Designing a minibinder for SepF

The target is cell division protein SepF from unclassified Candidatus Bathyarchaeota.

Target sequence: MSSLGKVIEKIINRIKKTEGSDVTEAPPASITFPPNVYLKALSLRNLEDVDMIKREVKSGSILILKVTPLAKKSVEDVKRAVGELCEFIQQIGGDIARLGEERVVITPPSVRIWRGKPVVPKEEMPTAV

Starting binder: SNYEFYMEVMTDIYEGVAEENGGVTEMPIRDFFEGARKFIKRMLKELDKVDTDDKYFKRIIRIAKRVLRNILRFVKEEIERLKNQ

A model of the two together, with the target as the first chain:
């Protein structure tokens, strides 16, 4: 059970889910990373984790946040937590986007995760379309 | 949107790189790109070993390789850009 094999399997499954969409064309690169920025992987397990997540983003880190631990416990709590994060990120000028069903990516003001033209305003949840 | 697909694949790669590095929960962006380059090259080597008569699976593998080569190109470019800063 290697991480290499797990990632290959995930990629294959994602390709199968595209159902004929042509994913072989990469999107244009539009993100610039500061050289000193950290990537941090965090899990949202309890509502109380929101305060720590806010501190990590304010410190300048890019967060890959897995929301499924809290979502498995309480759909209402995960909606509340993500709503609080969206409001906070809007206040500080950062960016937040849903990434699939399991994750949210959060960036500080120095980093943008701009997508093509959004159909839905970025302060609304969910906004990753 | 291909943006979301590629971001999801990049996140899968990040988690794989982190797991191979002892399960670290954080890394500098430069370290991630260096690790991702090696990890993607290994995945491409594993996909090259696939030998199947199934036309559908062959197509899936071909798409996977193309996606990974696109990401590898991006990662190599970012490594070079970060060196010039």
């Amino acid at each position: 059970m290697s991480s290499l094999g797990k990632v290959i399997e995930k990629i294959i499954n994602r390709i199968k889910k595209t159902e004929g969409s042509d994913v072989t064309e990469a999107p244009p690169a539009s993100i610039t990373f500061p050289p000193n920025v950290y990537l941090k992987a965090l899990s949202l397990r309890n509502l109380e984790d929101v305060d720590m997540i806010k501190r990590e983003v304010k410190s300048g880190s890019i967060l890959i946040l897995k929301v499924t631990p809290l979502a498995k416990k309480s759909v209402e709590d995960v909606k509340r937590a993500v709503g609080e994060l969206c409001e906070f990120i809007q206040q500080i000028g950062g960016d937040i986007a849903r990434l699939g069903e399991e994750r949210v990516v959060i960036t500080p003001p120095s980093v943008r995760i701009w997508r093509g033209k959004p159909v839905v305003p970025k302060e609304e949840m969910p906004t990753a379309v | 949107s291909n943006y979301e697909f590629y971001m999801e694949v990049m996140t899968d790669i990040y988690e794989g790189v982190a797991e191979e590095n002892g399960g670290v929960t954080e890394m500098p962006i430069r370290d991630f790109f260096e690790g991702a380059r090696k990890f993607i090259k290994r995945m491409l080597k594993e996909l090259d070993k696939v030998d199947t008569d199934d036309k559908y699976f062959k197509r899936i593998i071909r798409i996977a390789k193309r996606v990974l080569r696109n990401i590898l190109r991006f990662v190599k470019e970012e490594i070079e850009r970060l060196k010039n800063q």

All structures and effects described here come from computer prediction, and none has been confirmed by experiment.

Round 1. What happens with E26Y in the binder's strand and R42E in its second helix? Result: Predicted affinity falls, so the starting design remains the current lead. Y26 lies against target Y38 and K40 but cannot form glutamate's salt bridge with K40. Position 42 touches target L4 either way, making the lost charge pair the likelier cause.

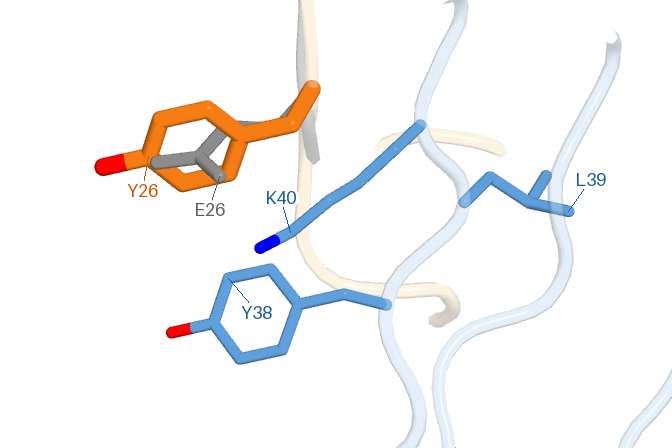
E26Y near target Y38, L39 and K40, with the old side chain gray, the new one orange and target residues blue. Each close-up shows one of several predicted models, with close polar atoms joined by dashes; the text follows the consensus of the predictions, so the two can differ.

Round 2. How does the binder take two methionines, Y14M in its first helix and I29M in its second? Result: The modelled interaction gets weaker. Y14 rested on target L39 and I64 and hydrogen-bonded to the L39 backbone, whereas M14 makes only glancing contacts elsewhere. M29 keeps target V37 and L39 and reaches I62, but loses F33 and the backbone bond to V37. Either loss could matter.

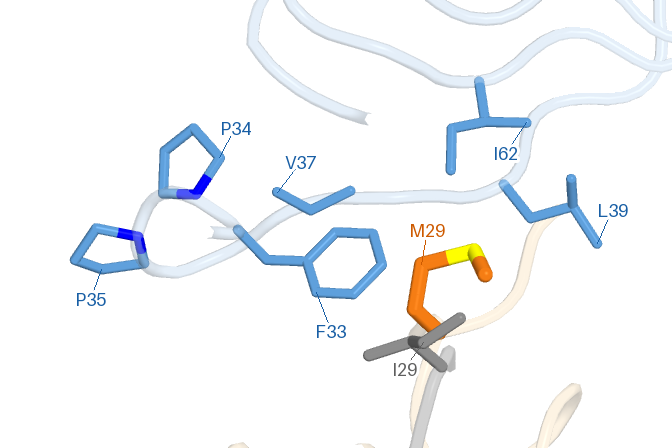
I29M among target F33, V37, L39 and I62.

Round 3. What about Y14A at the same first-helix site, with E26K in the strand? Result: This is a poorer predicted binder. Alanine has neither the ring nor the hydroxyl that tyrosine offered target L39. K26 touches target Y38 but leaves K40, as might be expected of two positive charges.

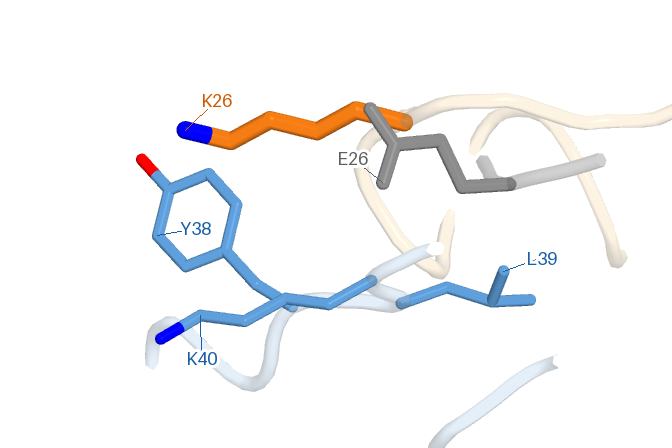
E26K beside target Y38 and K40.

Round 4. Does M27L, a conservative mutation in the strand, make a difference? Result: It is predicted to weaken binding. Both residues make the same backbone hydrogen bond to target L39, so the contacts do not explain the decline.

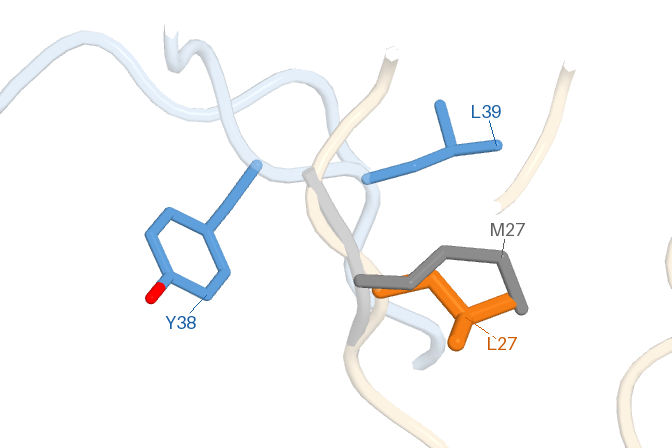
M27L next to target Y38 and L39.

Round 5. What follows from Y3W in the first helix and E77R in the third? Result: Predicted affinity rises, and this becomes the current lead. Y3 lay against target P27 and R115, while the larger W3 keeps R115 and exchanges P27 for A97 and I113. R77 only brushes target A29, where E77 had no lasting contact. Tryptophan's broader nonpolar face may be responsible, though it is not tested alone.

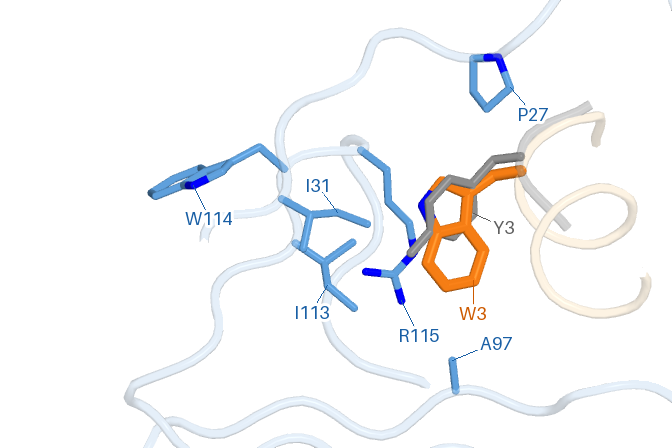
Y3W with target P27, A97, I113 and R115.

Round 6. How do M27V in the strand, F39Q in the second helix and R81Y in the third fare together? Result: The modelled interaction gets much weaker. V27 retains the backbone bond to target L39, and Y81 settles against target T32. However, F39 covered L4 and V7 on the target's helix, and polar Q39 only grazes S3 there. Binder F5 also slips off target I15, T18 and V23. Lost hydrophobic packing is a plausible cause.

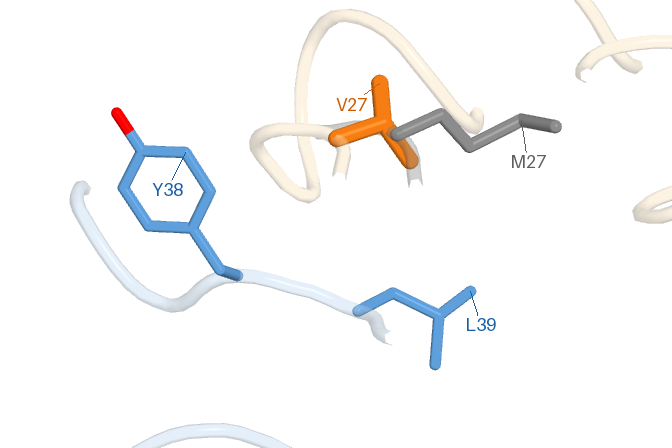
M27V alongside target Y38 and L39.

Round 7. What do M7I and Y14K in the first helix do when joined by I29L in the second? Result: Predicted affinity falls sharply. The binder shifts position, and I7 meets target I31 instead of L99. K14 and L29 both leave target L39, and the backbone bonds at both positions disappear. The mutations may together remove the anchors that set the binder's orientation.

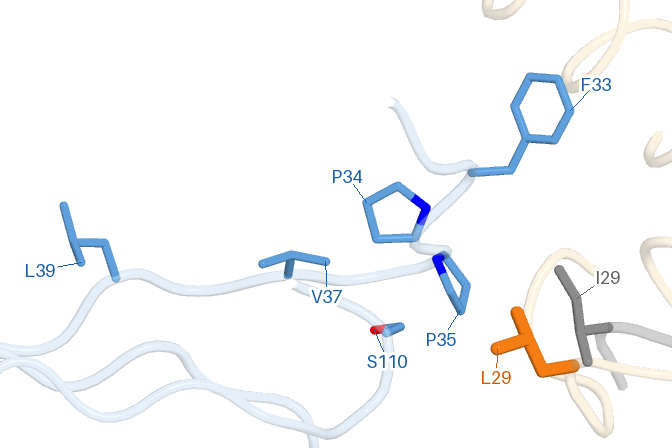
I29L with target F33, V37, L39 and S110.

Round 8. And if those positions become M7I, Y14E and I29E? Result: The variant is far inferior by the score. No reliable binding arrangement emerges, so its contacts cannot be read. Y14 and I29 lay on nonpolar target residues, including L39, where burying two carboxylates would probably be costly.

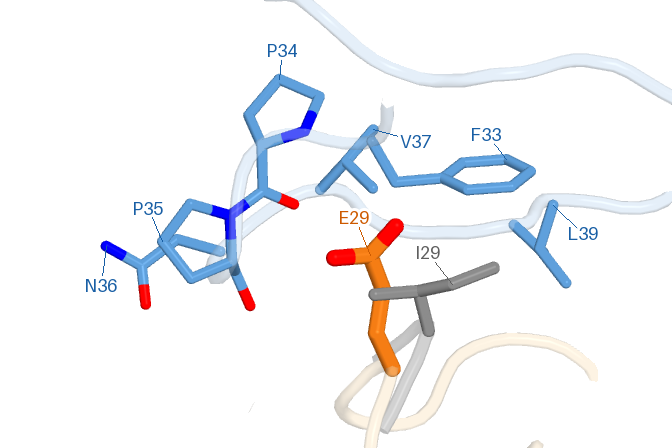
I29E near target F33, V37 and L39, with the variant laid onto the earlier design's pose.

Round 9. What comes of E26F in the strand, with Y56E and N70D in the third helix? Result: This is a much poorer predicted binder. Like tyrosine in round 1, F26 touches target Y38 and K40 without a salt bridge. E56 loses a faint contact with target K16. D70 stays against target A26 but drops the hydrogen bond to the T24 backbone, perhaps because aspartate lacks asparagine's donor group.

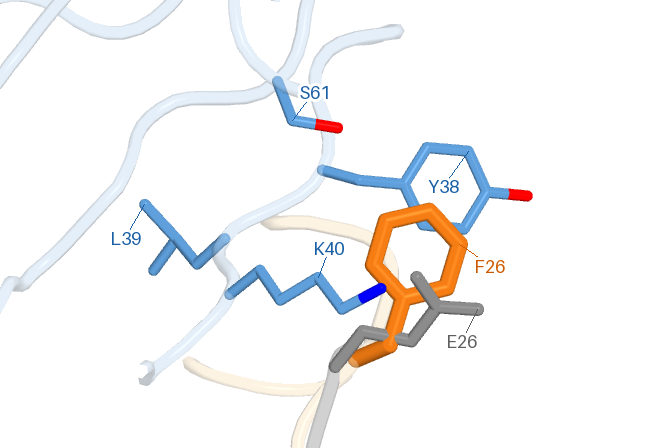
E26F beside target Y38 and K40.

Round 10. What is the effect of T11V, in the first helix? Result: The modelled interaction gets stronger, and the mutation joins the current lead. Threonine touched target R103, and valine keeps that contact while adding I64. Replacing a hydroxyl with a methyl preserves the shape and probably suits this largely nonpolar spot better.

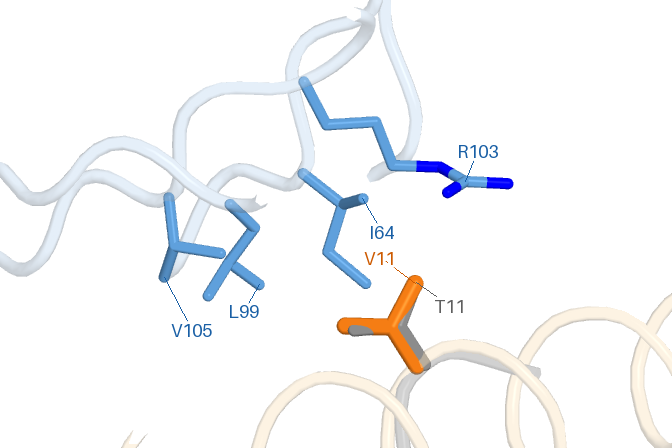
T11V among target I64, L99, R103 and V105.

Round 11. How does the third helix respond to K58R, E78Q and R81L? Result: The trio is predicted to strengthen binding and is carried into the current lead. E78 only skimmed target I31 and F33, but Q78 hydrogen-bonds to the I31 backbone and rests on F33. R58, like the lysine before it, has no lasting target contact, and L81 gives up a faint one with I31. Glutamine's ability to donate a hydrogen bond is the likeliest explanation, though it is not isolated.

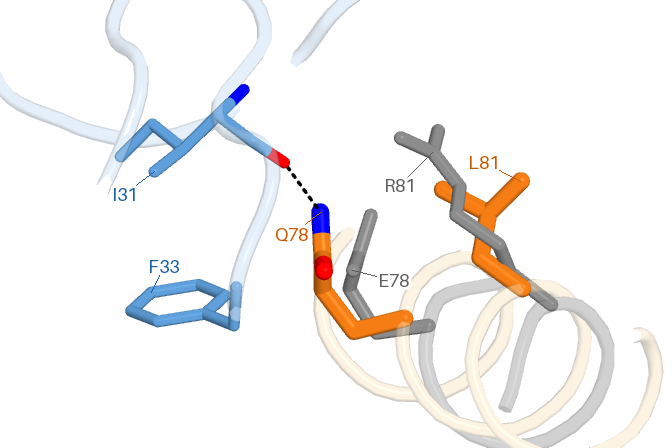
E78Q and R81L near target I31 and F33.

Round 12. What happens with F39V in the second helix, plus A64S and R66G in the third? Result: Predicted affinity falls steeply. F39 spanned target S3, L4 and V7, while the smaller valine scarcely reaches L4, echoing round 6. S64, like alanine, stays at the fringe of the target's helix. G66 loses arginine's contact with target T24 and may also loosen the binder's helix.

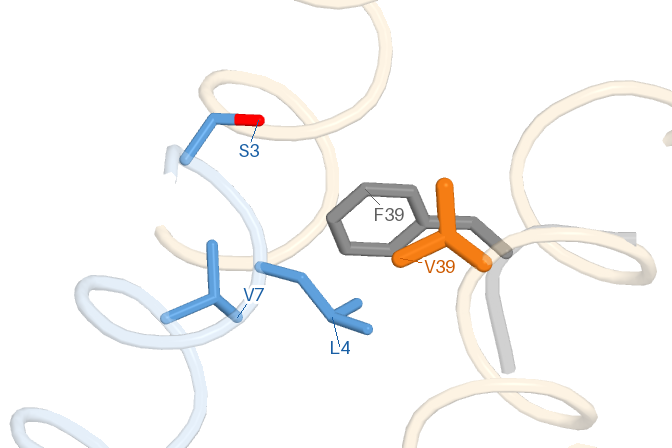
F39V facing target S3, L4 and V7.

Round 13. What about M7R and M10Y in the first helix, with F32M in the second? Result: The modelled interaction becomes far weaker. M7 nestled among target L99, V105 and M125. R7 keeps only L99 of these, adding I113 and a hydrogen bond to the W114 backbone, but its charge sits near target R115, which may repel it. Position 10 has no lasting target contact either way, and position 32 stays on target L39.

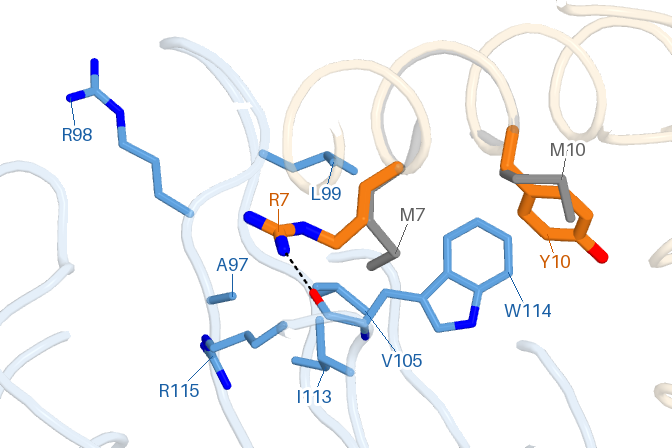
M7R and M10Y with target L99, V105, I113, W114 and R115.

Round 14. How do N2E near the N-terminus, E8A in the first helix and R42A in the second compare? Result: Predicted affinity is about the same, and the current lead stands. E2 touches target P27, giving up asparagine's backbone bonds to D22 and E25. A8 still touches target R14 and L99, without the R14 salt bridge or the bond to the G100 backbone, and A42 stays on target L4. The lost polar contacts may be worth little, or other effects may offset them.

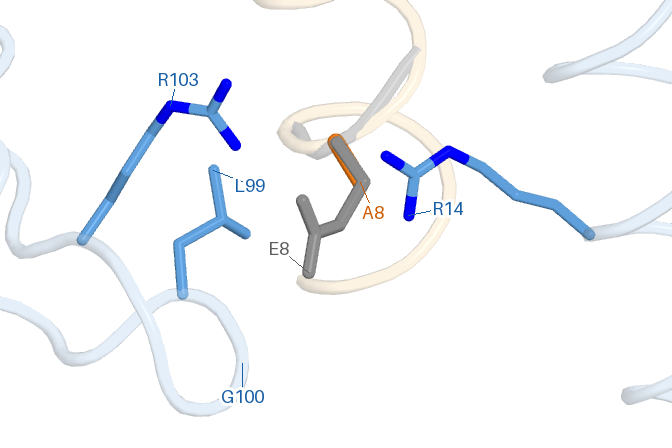
E8A near target R14, L99 and G100.

Round 15. What follows from N2D near the N-terminus, M10Y in the first helix and F33L in the second? Result: The variant is markedly inferior by the score. D2 keeps the bond to the target's E25 backbone, but loses the one to D22 and sits near E25's negative charge. Y10 gains target P27, while L33 loses the ring contact with the target's own F33. Any of these could contribute, and M10Y also featured in round 13's decline.

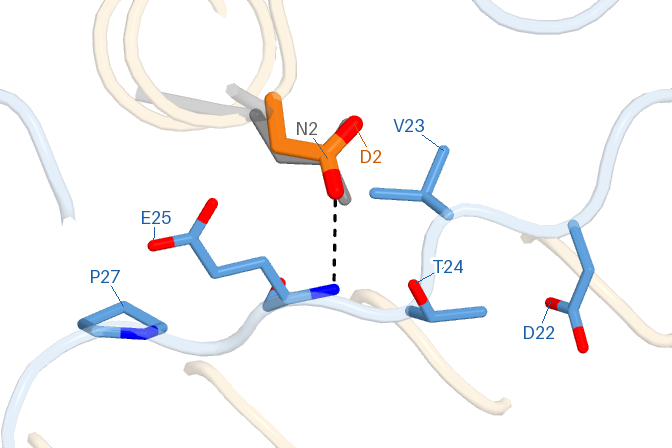
N2D beside target D22, V23 and E25.

Round 16. What does E15Y do in the first helix? Result: It is predicted to weaken binding. E15 formed salt bridges with target K10 and R103, whereas tyrosine lies against A41 and R103 and forms neither. Added packing apparently cannot replace a negative charge between two positive ones.

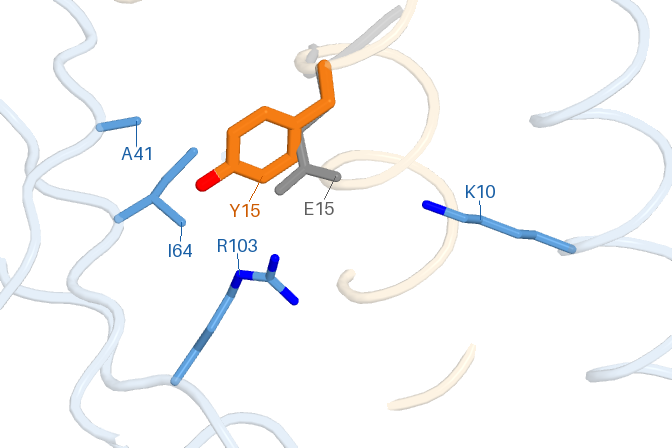
E15Y among target K10, A41 and R103.

Round 17. How do R66W and F74D in the third helix fare? Result: Predicted affinity falls. W66 keeps target T24 and adds E124, M125 and P126, with a hydrogen bond to the E124 backbone. D74 loses phenylalanine's contact with target T127, and binder Y6 and E8 lose their bonds to the target backbone. Those losses may outweigh the new contacts.

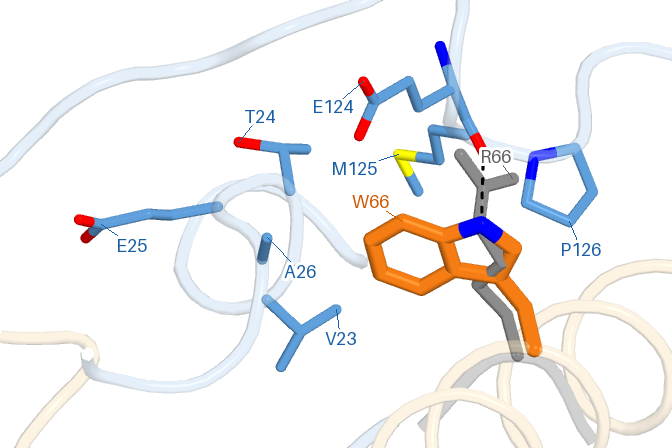
R66W with target T24, E124, M125 and P126.

The best design overall is the lead from round 11, carrying Y3W, T11V, K58R, E77R, E78Q and R81L. It is a far better predicted binder than the start, and its interface is modelled with confidence.

Final binder: SNWEFYMEVMVDIYEGVAEENGGVTEMPIRDFFEGARKFIKRMLKELDKVDTDDKYFRRIIRIAKRVLRNILRFVKRQIELLKNQ

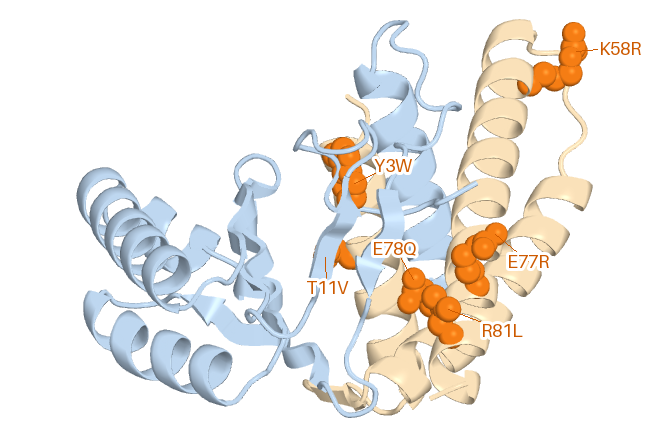
The final complex, with the target pale blue, the binder pale orange and side chains that differ from the start as orange spheres.

The predictions favor a binder that covers this target's nonpolar surfaces. That means valine at 11 against target I64, methionine at 7 by L99, tyrosine at 14 and isoleucine at 29 on L39, and phenylalanine at 39 on L4 and V7. Tryptophan at 3 and phenylalanine at 33 also appear suitable. Of these positions, only 11 was tested alone.

Around that core, the predictions favor glutamates at 15 and 26, facing target K10, R103 and K40, and amides at 70 and 78 that bond to the target backbone. The binder's strand pairs with target L39 and A41 and does best with methionine at 27, while positions 2, 8 and 42 accept some change. The changes to avoid, by these predictions, are charged or smaller side chains at the nonpolar anchors, like charges close together across the interface, and aromatic rings in place of the salt bridges at 15 and 26.